Our starting design was a 119-residue nanobody, modelled against helices, strands and loops of a polymerase nucleotidyl transferase domain-containing protein from Candidatus Marsarchaeota. Every structure and binding effect I describe was computed, not measured.

The target: MEPLRTLKTLKAWRSLVDTIKTELKEHFEEMYVYGSVLTGRLTGSSDIDVILVCTNCNVTQAKIMAYQIIEKKIGYENSLLFDITVIKYENKHKPPYLWLLKGAQRIF

The starting nanobody: DVQLVESGGGLVQAGGSLRLSCAASGFTSSTPIMYWGRQAPGKGREWVSGIDDVEGSTYYADSVKGRFTISRDNAKNTLYLQMNNLKPEDTALYYCARLVLGRRQREYWGQGTQVTVSS

Here is the predicted structure of the unmutated complex.
């Protein structure tokens, strides 16, 4: 994806998130966005940084599933913009994730 | 390739001070969270103090509030912990940690630096 096209797509990150969130909600308890998309300081190398919270999951497998859902919903090229972190619900209330989530925007 | 190296530990009398350093190398981007933890002999690990990258917000465990100060030098990629009014219960192996997010999600830990506080 060319840098100018990538930046235009990143500025529309909310639309991409809205497209994927319904199916992600079937598999994850919570979803957050953090990082440069919230500050507006975007470059062609920026990502849409996402945290997904699960209960009773294998983090690695849940991350793979999340990327598969994203690719299915918005296509391979757009899916490359997403950078996914999965955490277990019991860890969201403990450092360091507790601190991370204070700066994040909750999507669901 | 990725390294966290702690230094500045030692033996100190109660009431004394020490300054710990953690040099980070091999990371390709700024970390959103770095923190100090400690482990006393025969006990589990506990967190001590953390700092985030977004606002530079600092966090302290209740047991160290008012005595310890965390700081960060981003140009040197170095995390610091100033420890004042040290108590025997502060005796532990102190280690720094970095939380990496996203595709390479992982916690990195240093090998630690020993702090021993005599009464």
């Amino acid at each position: 994806m060319e840098p100018l096209r990538t930046l235009k797509t990143l500025k529309a990150w909310r639309s991409l998130v809205d497209t994927i969130k319904t199916e992600l909600k079937e598999h994850f308890e919570e979803m957050y966005v953090y990082g440069s998309v919230l500050t507006g300081r975007l470059t062609g190398s920026s990502d849409i940084d996402v945290i997904l919270v699960c209960t009773n999951c294998n983090v690695t497998q849940a991350k793979i599933m999340a990327y598969q859902i994203i690719e299915k919903k918005i296509g391979y090229e757009n899916s490359l913009l997403f950078d996914i972190t999965v955490i277990k619900y019991e860890n969201k209330h403990k450092p360091p994730y507790l601190w991370l989530l204070k700066g994040a925007q909750r999507i669901f | 390739d990725v390294q966290l190296v702690e230094s500045g530990g030692g033996l100190v009398q109660a009431g004394g001070s020490l300054r710990l350093s953690c040099a980070a190398s091999g990371f390709t981007s700024s970390t959103p969270i770095m923190y100090w933890g400690r482990q006393a002999p025969g006990k589990g690990r506990e967190w001590v103090s953390g700092i985030d990258d977004v606002e530079g917000s600092t966090y302290y465990a209740d047991s160290v509030k008012g005595r310890f100060t965390i700081s960060r030098d981003n140009a040197k990629n170095t995390l610091y912990l100033q420890m004042n009014n040290l108590k025997p219960e502060d005796t532990a192996l102190y280690y720094c940690a970095r939380l990496v997010l996203g595709r390479r999600q992982r916690e990195y830990w240093g090998q630690g630096t020993q702090v021993t506080v005599s009464s």

Numbering runs sequentially along each chain, not by an antibody scheme. The nanobody's I33, Y35, W47, Y59 and L99 gathered around the target's P95 to L100 stretch. From CDR3, L101 lay against target Y34 and L100, while G102, R103 and Q105 hydrogen-bonded along the target's F82 to V86 strand.

## Variant 1: E55F

My guess from the modelling was that E55F, in CDR2, strengthened binding greatly. The glutamate had no lasting contact, whereas phenylalanine nestled against target Y34, L38, T39 and G103, probably burying nonpolar surface. The nanobody's D52 and V54 also engaged target Y34. This variant became the parent sequence, the basis for further replacements and comparisons.

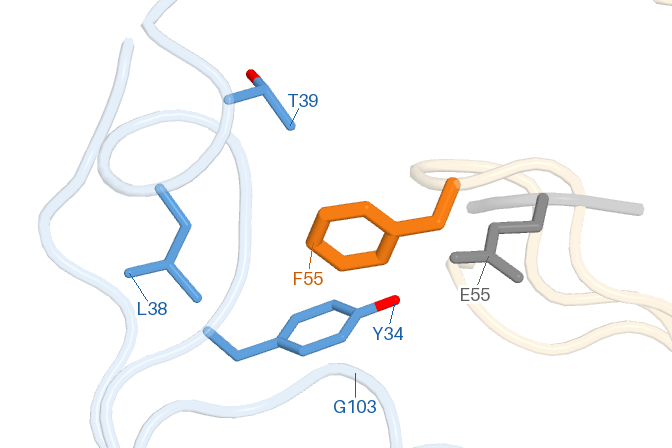
E55F beside target Y34, L38, T39 and G103, with the old side chain gray, the new orange and the target blue. These views use one predicted model apiece and draw its polar contacts as dashes; some don't hold up in repeat predictions, and the text doesn't count them.

## Variant 2: Y35L

Y35L, in CDR1, was expected to weaken binding. Leucine still touched target P96 and W99, but the nanobody's I33 lost target P96 and L100. The larger ring may have supported its neighbours' packing.

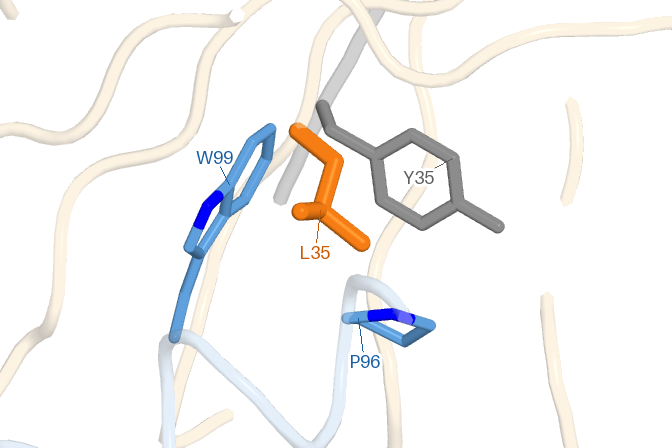
Y35L beside target P96 and W99.

## Variant 3: Y59V

Given Y59V, in CDR2, the variant was expected to fall far short of the parent sequence in binding. Tyrosine had spanned target W99 and K102, while valine reached only W99, suggesting it was too short.

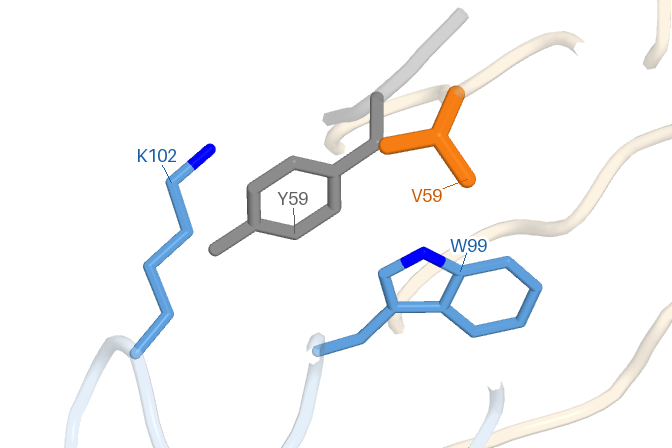
Y59V beside target W99 and K102.

## Variant 4: I33D and Y59I

My prediction was that I33D with Y59I weakened binding severely. No reliable pose emerged. The original residues had both touched target W99, so adding charge and removing a ring could each have hurt.

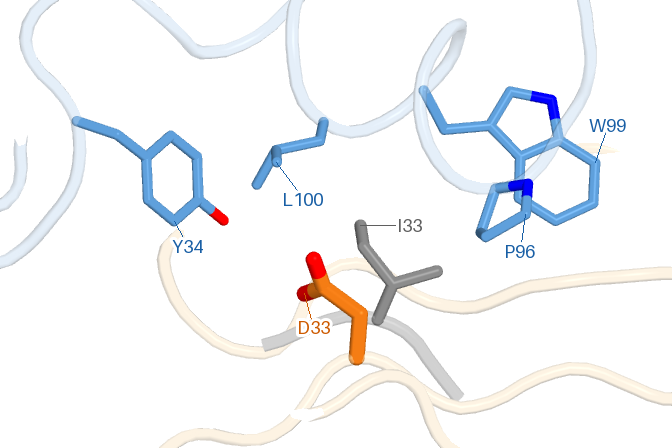
I33D, overlaid on the parent's pose, with target Y34, P96, W99 and L100.

## Variant 5: G50H and R103W

G50H in CDR2 with R103W in CDR3 was expected to weaken binding greatly. Glycine had grazed target W99, and arginine had met target Y67 and D83. Either bulky newcomer might have crowded the interface, but the variant could not be placed with confidence.

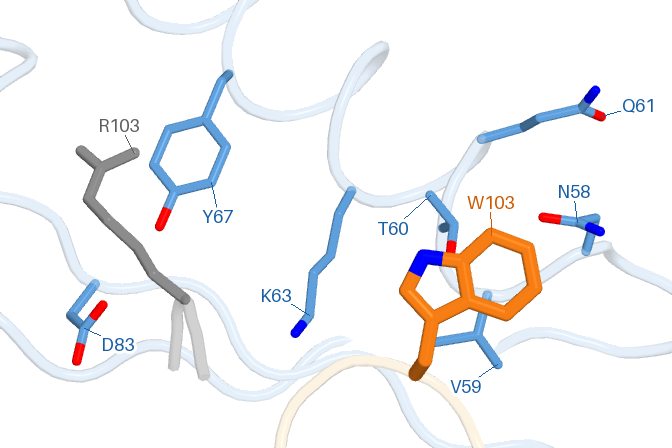
R103W, overlaid on the parent's pose, with target residues including K63, Y67 and D83.

## Variant 6: F55N and L99Y

Given F55N and L99Y, predicted binding fell far below that of the parent sequence. Asparagine removed the ring beside target L38 and T39, while tyrosine enlarged a CDR3 residue resting on target P96 and Y97. The pose was uncertain, and I could not separate their effects.

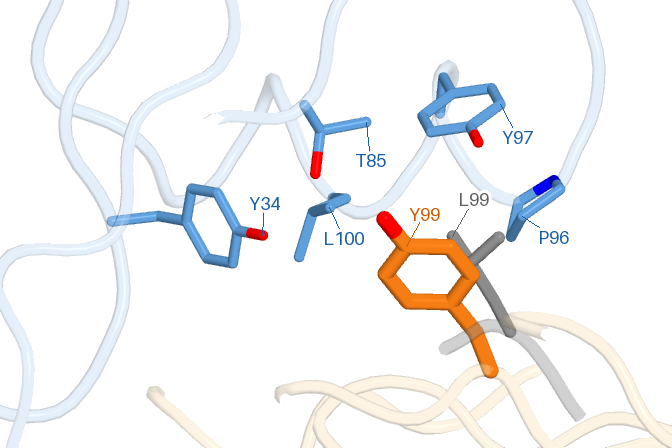
L99Y with target Y34, T85, P96, Y97 and L100.

## Variant 7: Y35V

My reading of the prediction was that Y35V weakened binding. Valine kept target W99 but lost P96, as did the nanobody's I33. Like leucine, it seemed too small to stand in for the ring.

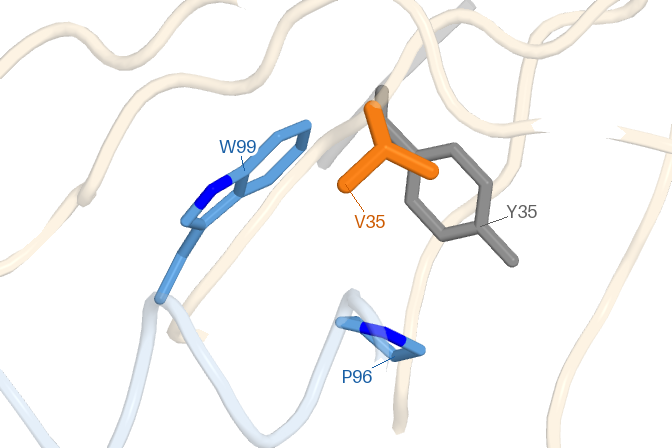
Y35V beside target P96 and W99.

## Variant 8: G50N and R103S

Together, G50N and R103S were expected to reduce binding sharply. One added a side chain near target W99, and the other removed the long arm resting on target Y67. Without a dependable pose, the cause stayed open.

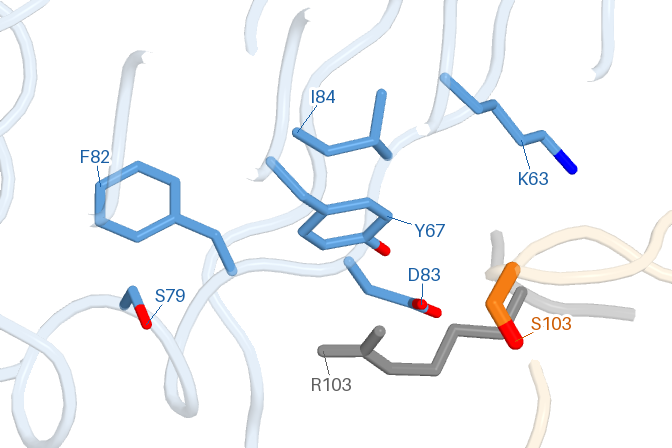
R103S, overlaid on the parent's pose, with target residues including Y67, F82 and D83.

## Variant 9: P32G

Given P32G, in CDR1, the variant was expected to surpass the parent sequence in binding. Proline had leaned on target Y34. Glycine only brushed it, but the nanobody's T31 took up that contact, and its W47 and Y59 gained hydrogen bonds to the target backbone. Although other contacts were lost, a more flexible loop may have settled better. This became the parent sequence.

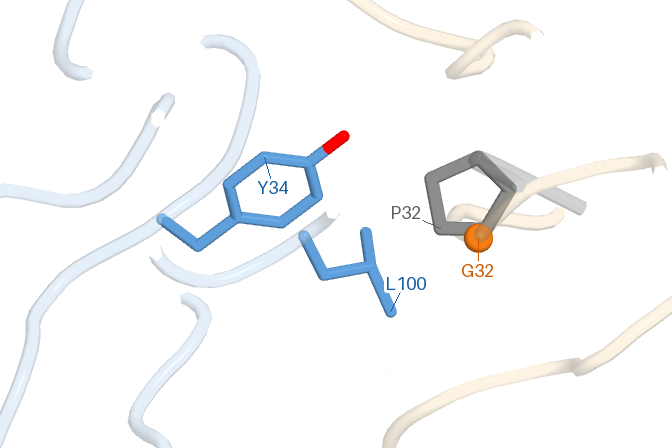
P32G beside target Y34 and L100.

## Variant 10: V54I

My guess from the modelling was that V54I, in CDR2, left binding about unchanged. Both residues lay against target Y34 and G35, so the extra carbon apparently added little. Valine stayed.

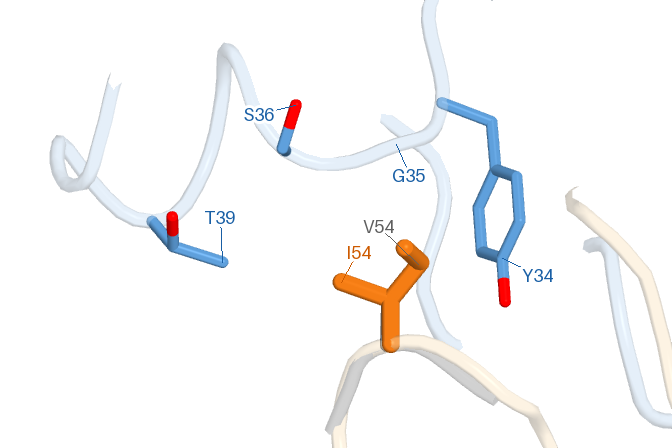
V54I with target Y34, G35, S36 and T39.

## Variant 11: R103S

R103S alone was expected to leave binding much as it was. Serine gave up target Y67 and F82, but kept its backbone hydrogen bond to target D83 and added one from its side chain. That cast suspicion on G50N in the earlier pair, although the parent sequence had since changed. Arginine stayed.

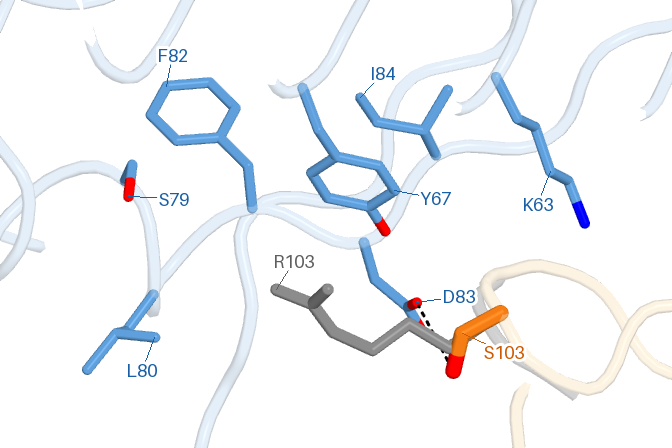
R103S with target residues including Y67, F82 and D83.

## Variant 12: Y59H and L101Y

Given Y59H and L101Y, the variant was expected to bind far more weakly than the parent sequence. Its placement was unresolved. Histidine might have covered target W99 and K102 poorly, or tyrosine might have overfilled leucine's place among target Y34, T85 and L100.

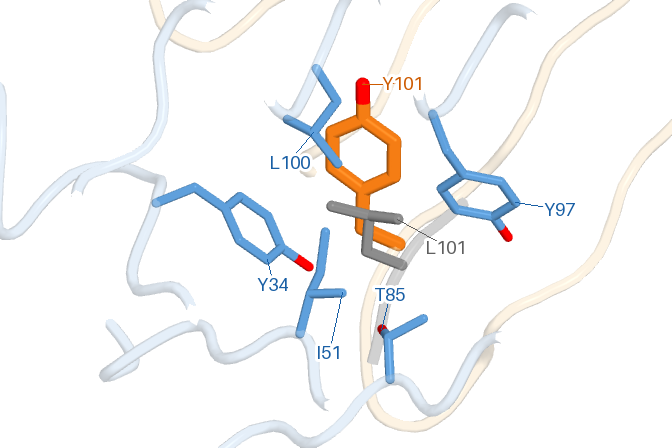
L101Y with target Y34, I51, T85, Y97 and L100.

## Variant 13: Y59F

My prediction was that Y59F left binding essentially unchanged. Phenylalanine lost the hydrogen bond to the backbone of target W99 but still covered W99 and K102. Set beside valine's result, this suggested that the ring mattered more than the hydroxyl. Tyrosine was retained.

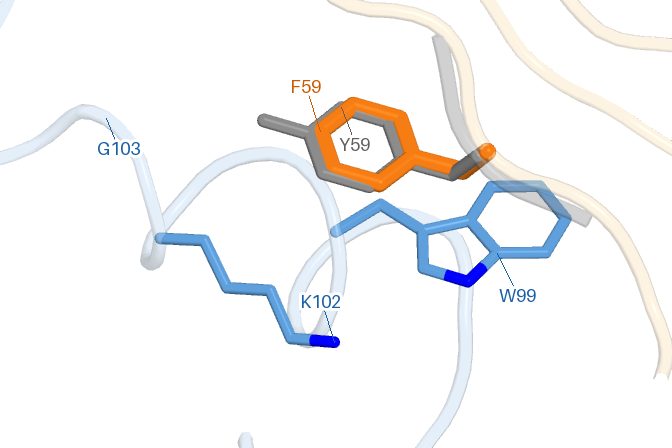
Y59F with target W99, K102 and G103.

## Variant 14: D53L and R106A

D53L in CDR2 with R106A in CDR3 was expected to improve binding. Position 53 only skimmed target Y34 before and after, and position 106 never held a steady contact, so direct contacts did not explain the gain. Elsewhere, the nanobody's G32 backbone bonded to target Y34, and its I33 and Y35 regained target P96 and W99, respectively, while some hydrogen bonds disappeared. Both replacements entered the parent sequence, with neither earning separate credit.

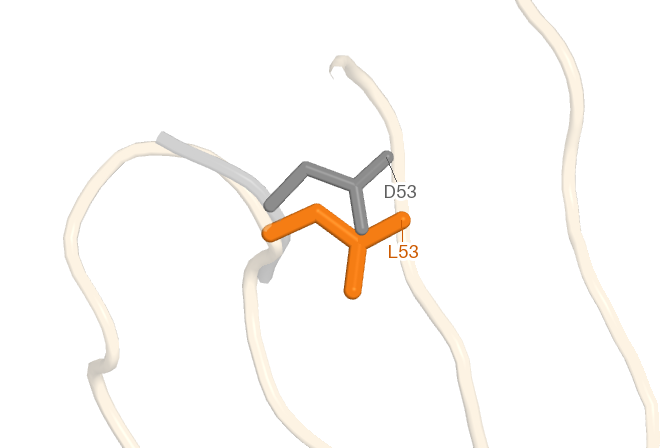
D53L, with no target residue near enough to draw.

## Variant 15: L101Q

Given L101Q, predicted binding fell far short of the parent sequence's. Glutamine still met target Y34 but traded L100 for T85. A polar amide probably made a poor substitute for leucine between those hydrophobic side chains.

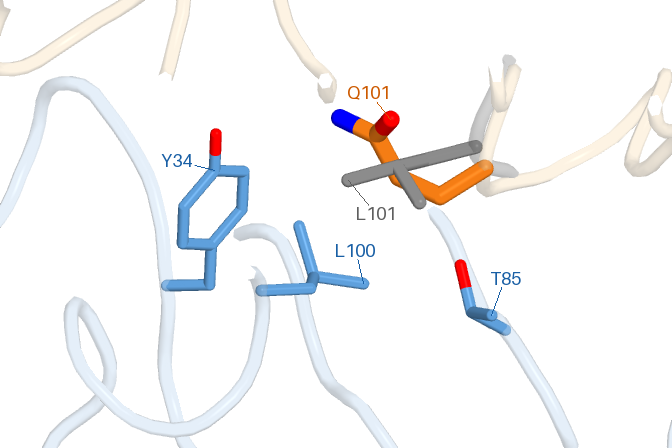
L101Q with target Y34, T85 and L100.

## Variant 16: R103K

My reading of the prediction was that R103K made little difference to binding. Lysine lost the salt bridge to target D83 and the hydrogen bond to target F82. As with serine, its backbone still bonded to D83, which seemed to be enough. The parent sequence stood.

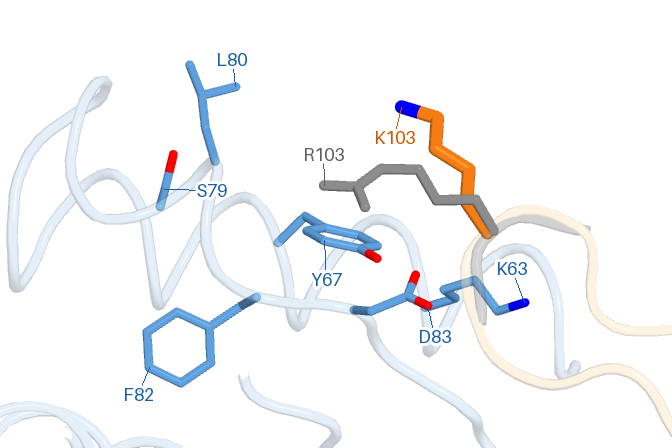
R103K with target residues including Y67, F82 and D83.

## Variant 17: Q105R

Q105R was expected to weaken binding greatly. Arginine stayed against target T85 and bonded to target Y97, but lost glutamine's hydrogen bond to the V86 backbone. That link to the target strand may have been hard to replace.

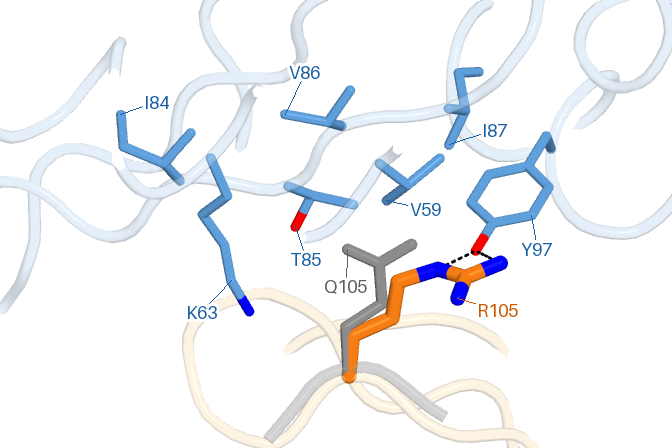
Q105R with target residues including K63, T85, V86 and Y97.

## Variant 18: I33D

Given I33D alone, the variant was expected to trail the parent sequence by a wide margin in binding. Isoleucine had fitted against target P96, W99 and L100, whereas aspartate scarcely reached L100. This nonpolar patch presumably offered nothing to offset burying a charge.

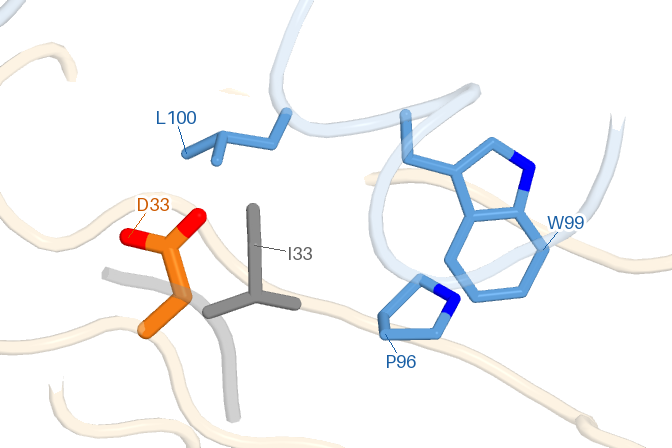
I33D beside target P96, W99 and L100.

## Variant 19: G102A

My prediction was that G102A weakened binding severely. Glycine's backbone hydrogen bonds to target K63 and T85 vanished, as did those from the nanobody's R103 backbone to target D83 and from its Q105 to target V86. Even a methyl group apparently disturbed the loop's fit along the strand.

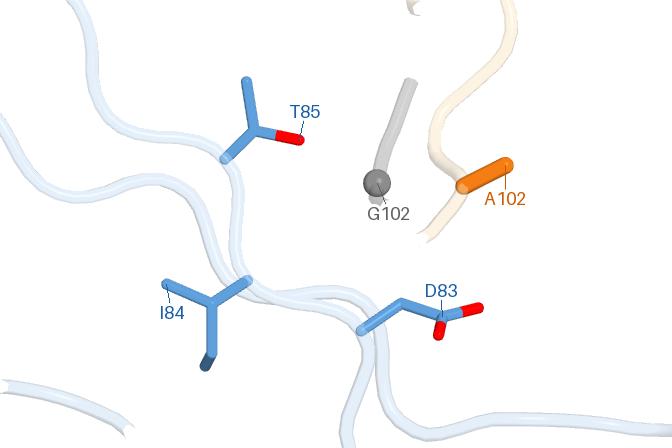
G102A beside target D83, I84 and T85.

## What this target wants

The best design carried P32G, D53L, E55F and R106A, and was predicted to bind far better than the start, with a confidently modelled interface.

Its sequence: DVQLVESGGGLVQAGGSLRLSCAASGFTSSTGIMYWGRQAPGKGREWVSGIDLVFGSTYYADSVKGRFTISRDNAKNTLYLQMNNLKPEDTALYYCARLVLGRRQAEYWGQGTQVTVSS

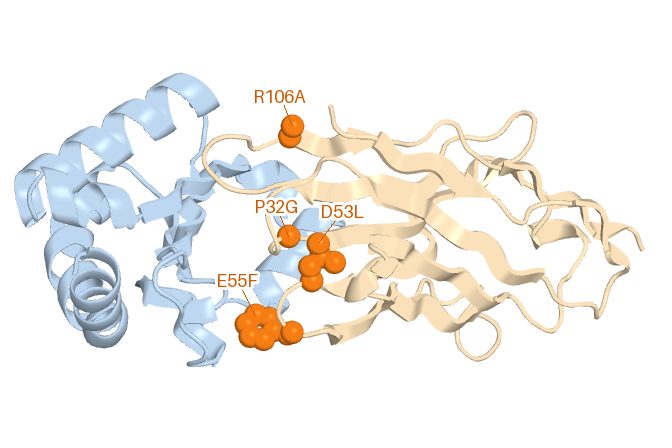
The final complex, with the target pale blue, the nanobody pale orange and side chains that differ from the start as orange spheres.

The predictions favored hydrophobic cover for the target's P95 to L100 stretch: isoleucine at nanobody position 33 and aromatic rings at 35 and 59, alongside W47 and L99. Around target Y34, they favored phenylalanine at nanobody position 55, leucine at 101 and glycine at 32. Along the target strand, they favored hydrogen bonds involving the backbone, with glycine at nanobody position 102 and glutamine at 105. Position 103 tolerated serine or lysine, and 54 accepted isoleucine.

They disfavored a negative charge at 33 or 55, smaller aliphatic residues at 35 or 59, glutamine at 101, arginine at 105 and even alanine at 102. Enlarging the nanobody's G50 also looked risky, although it was never tried alone.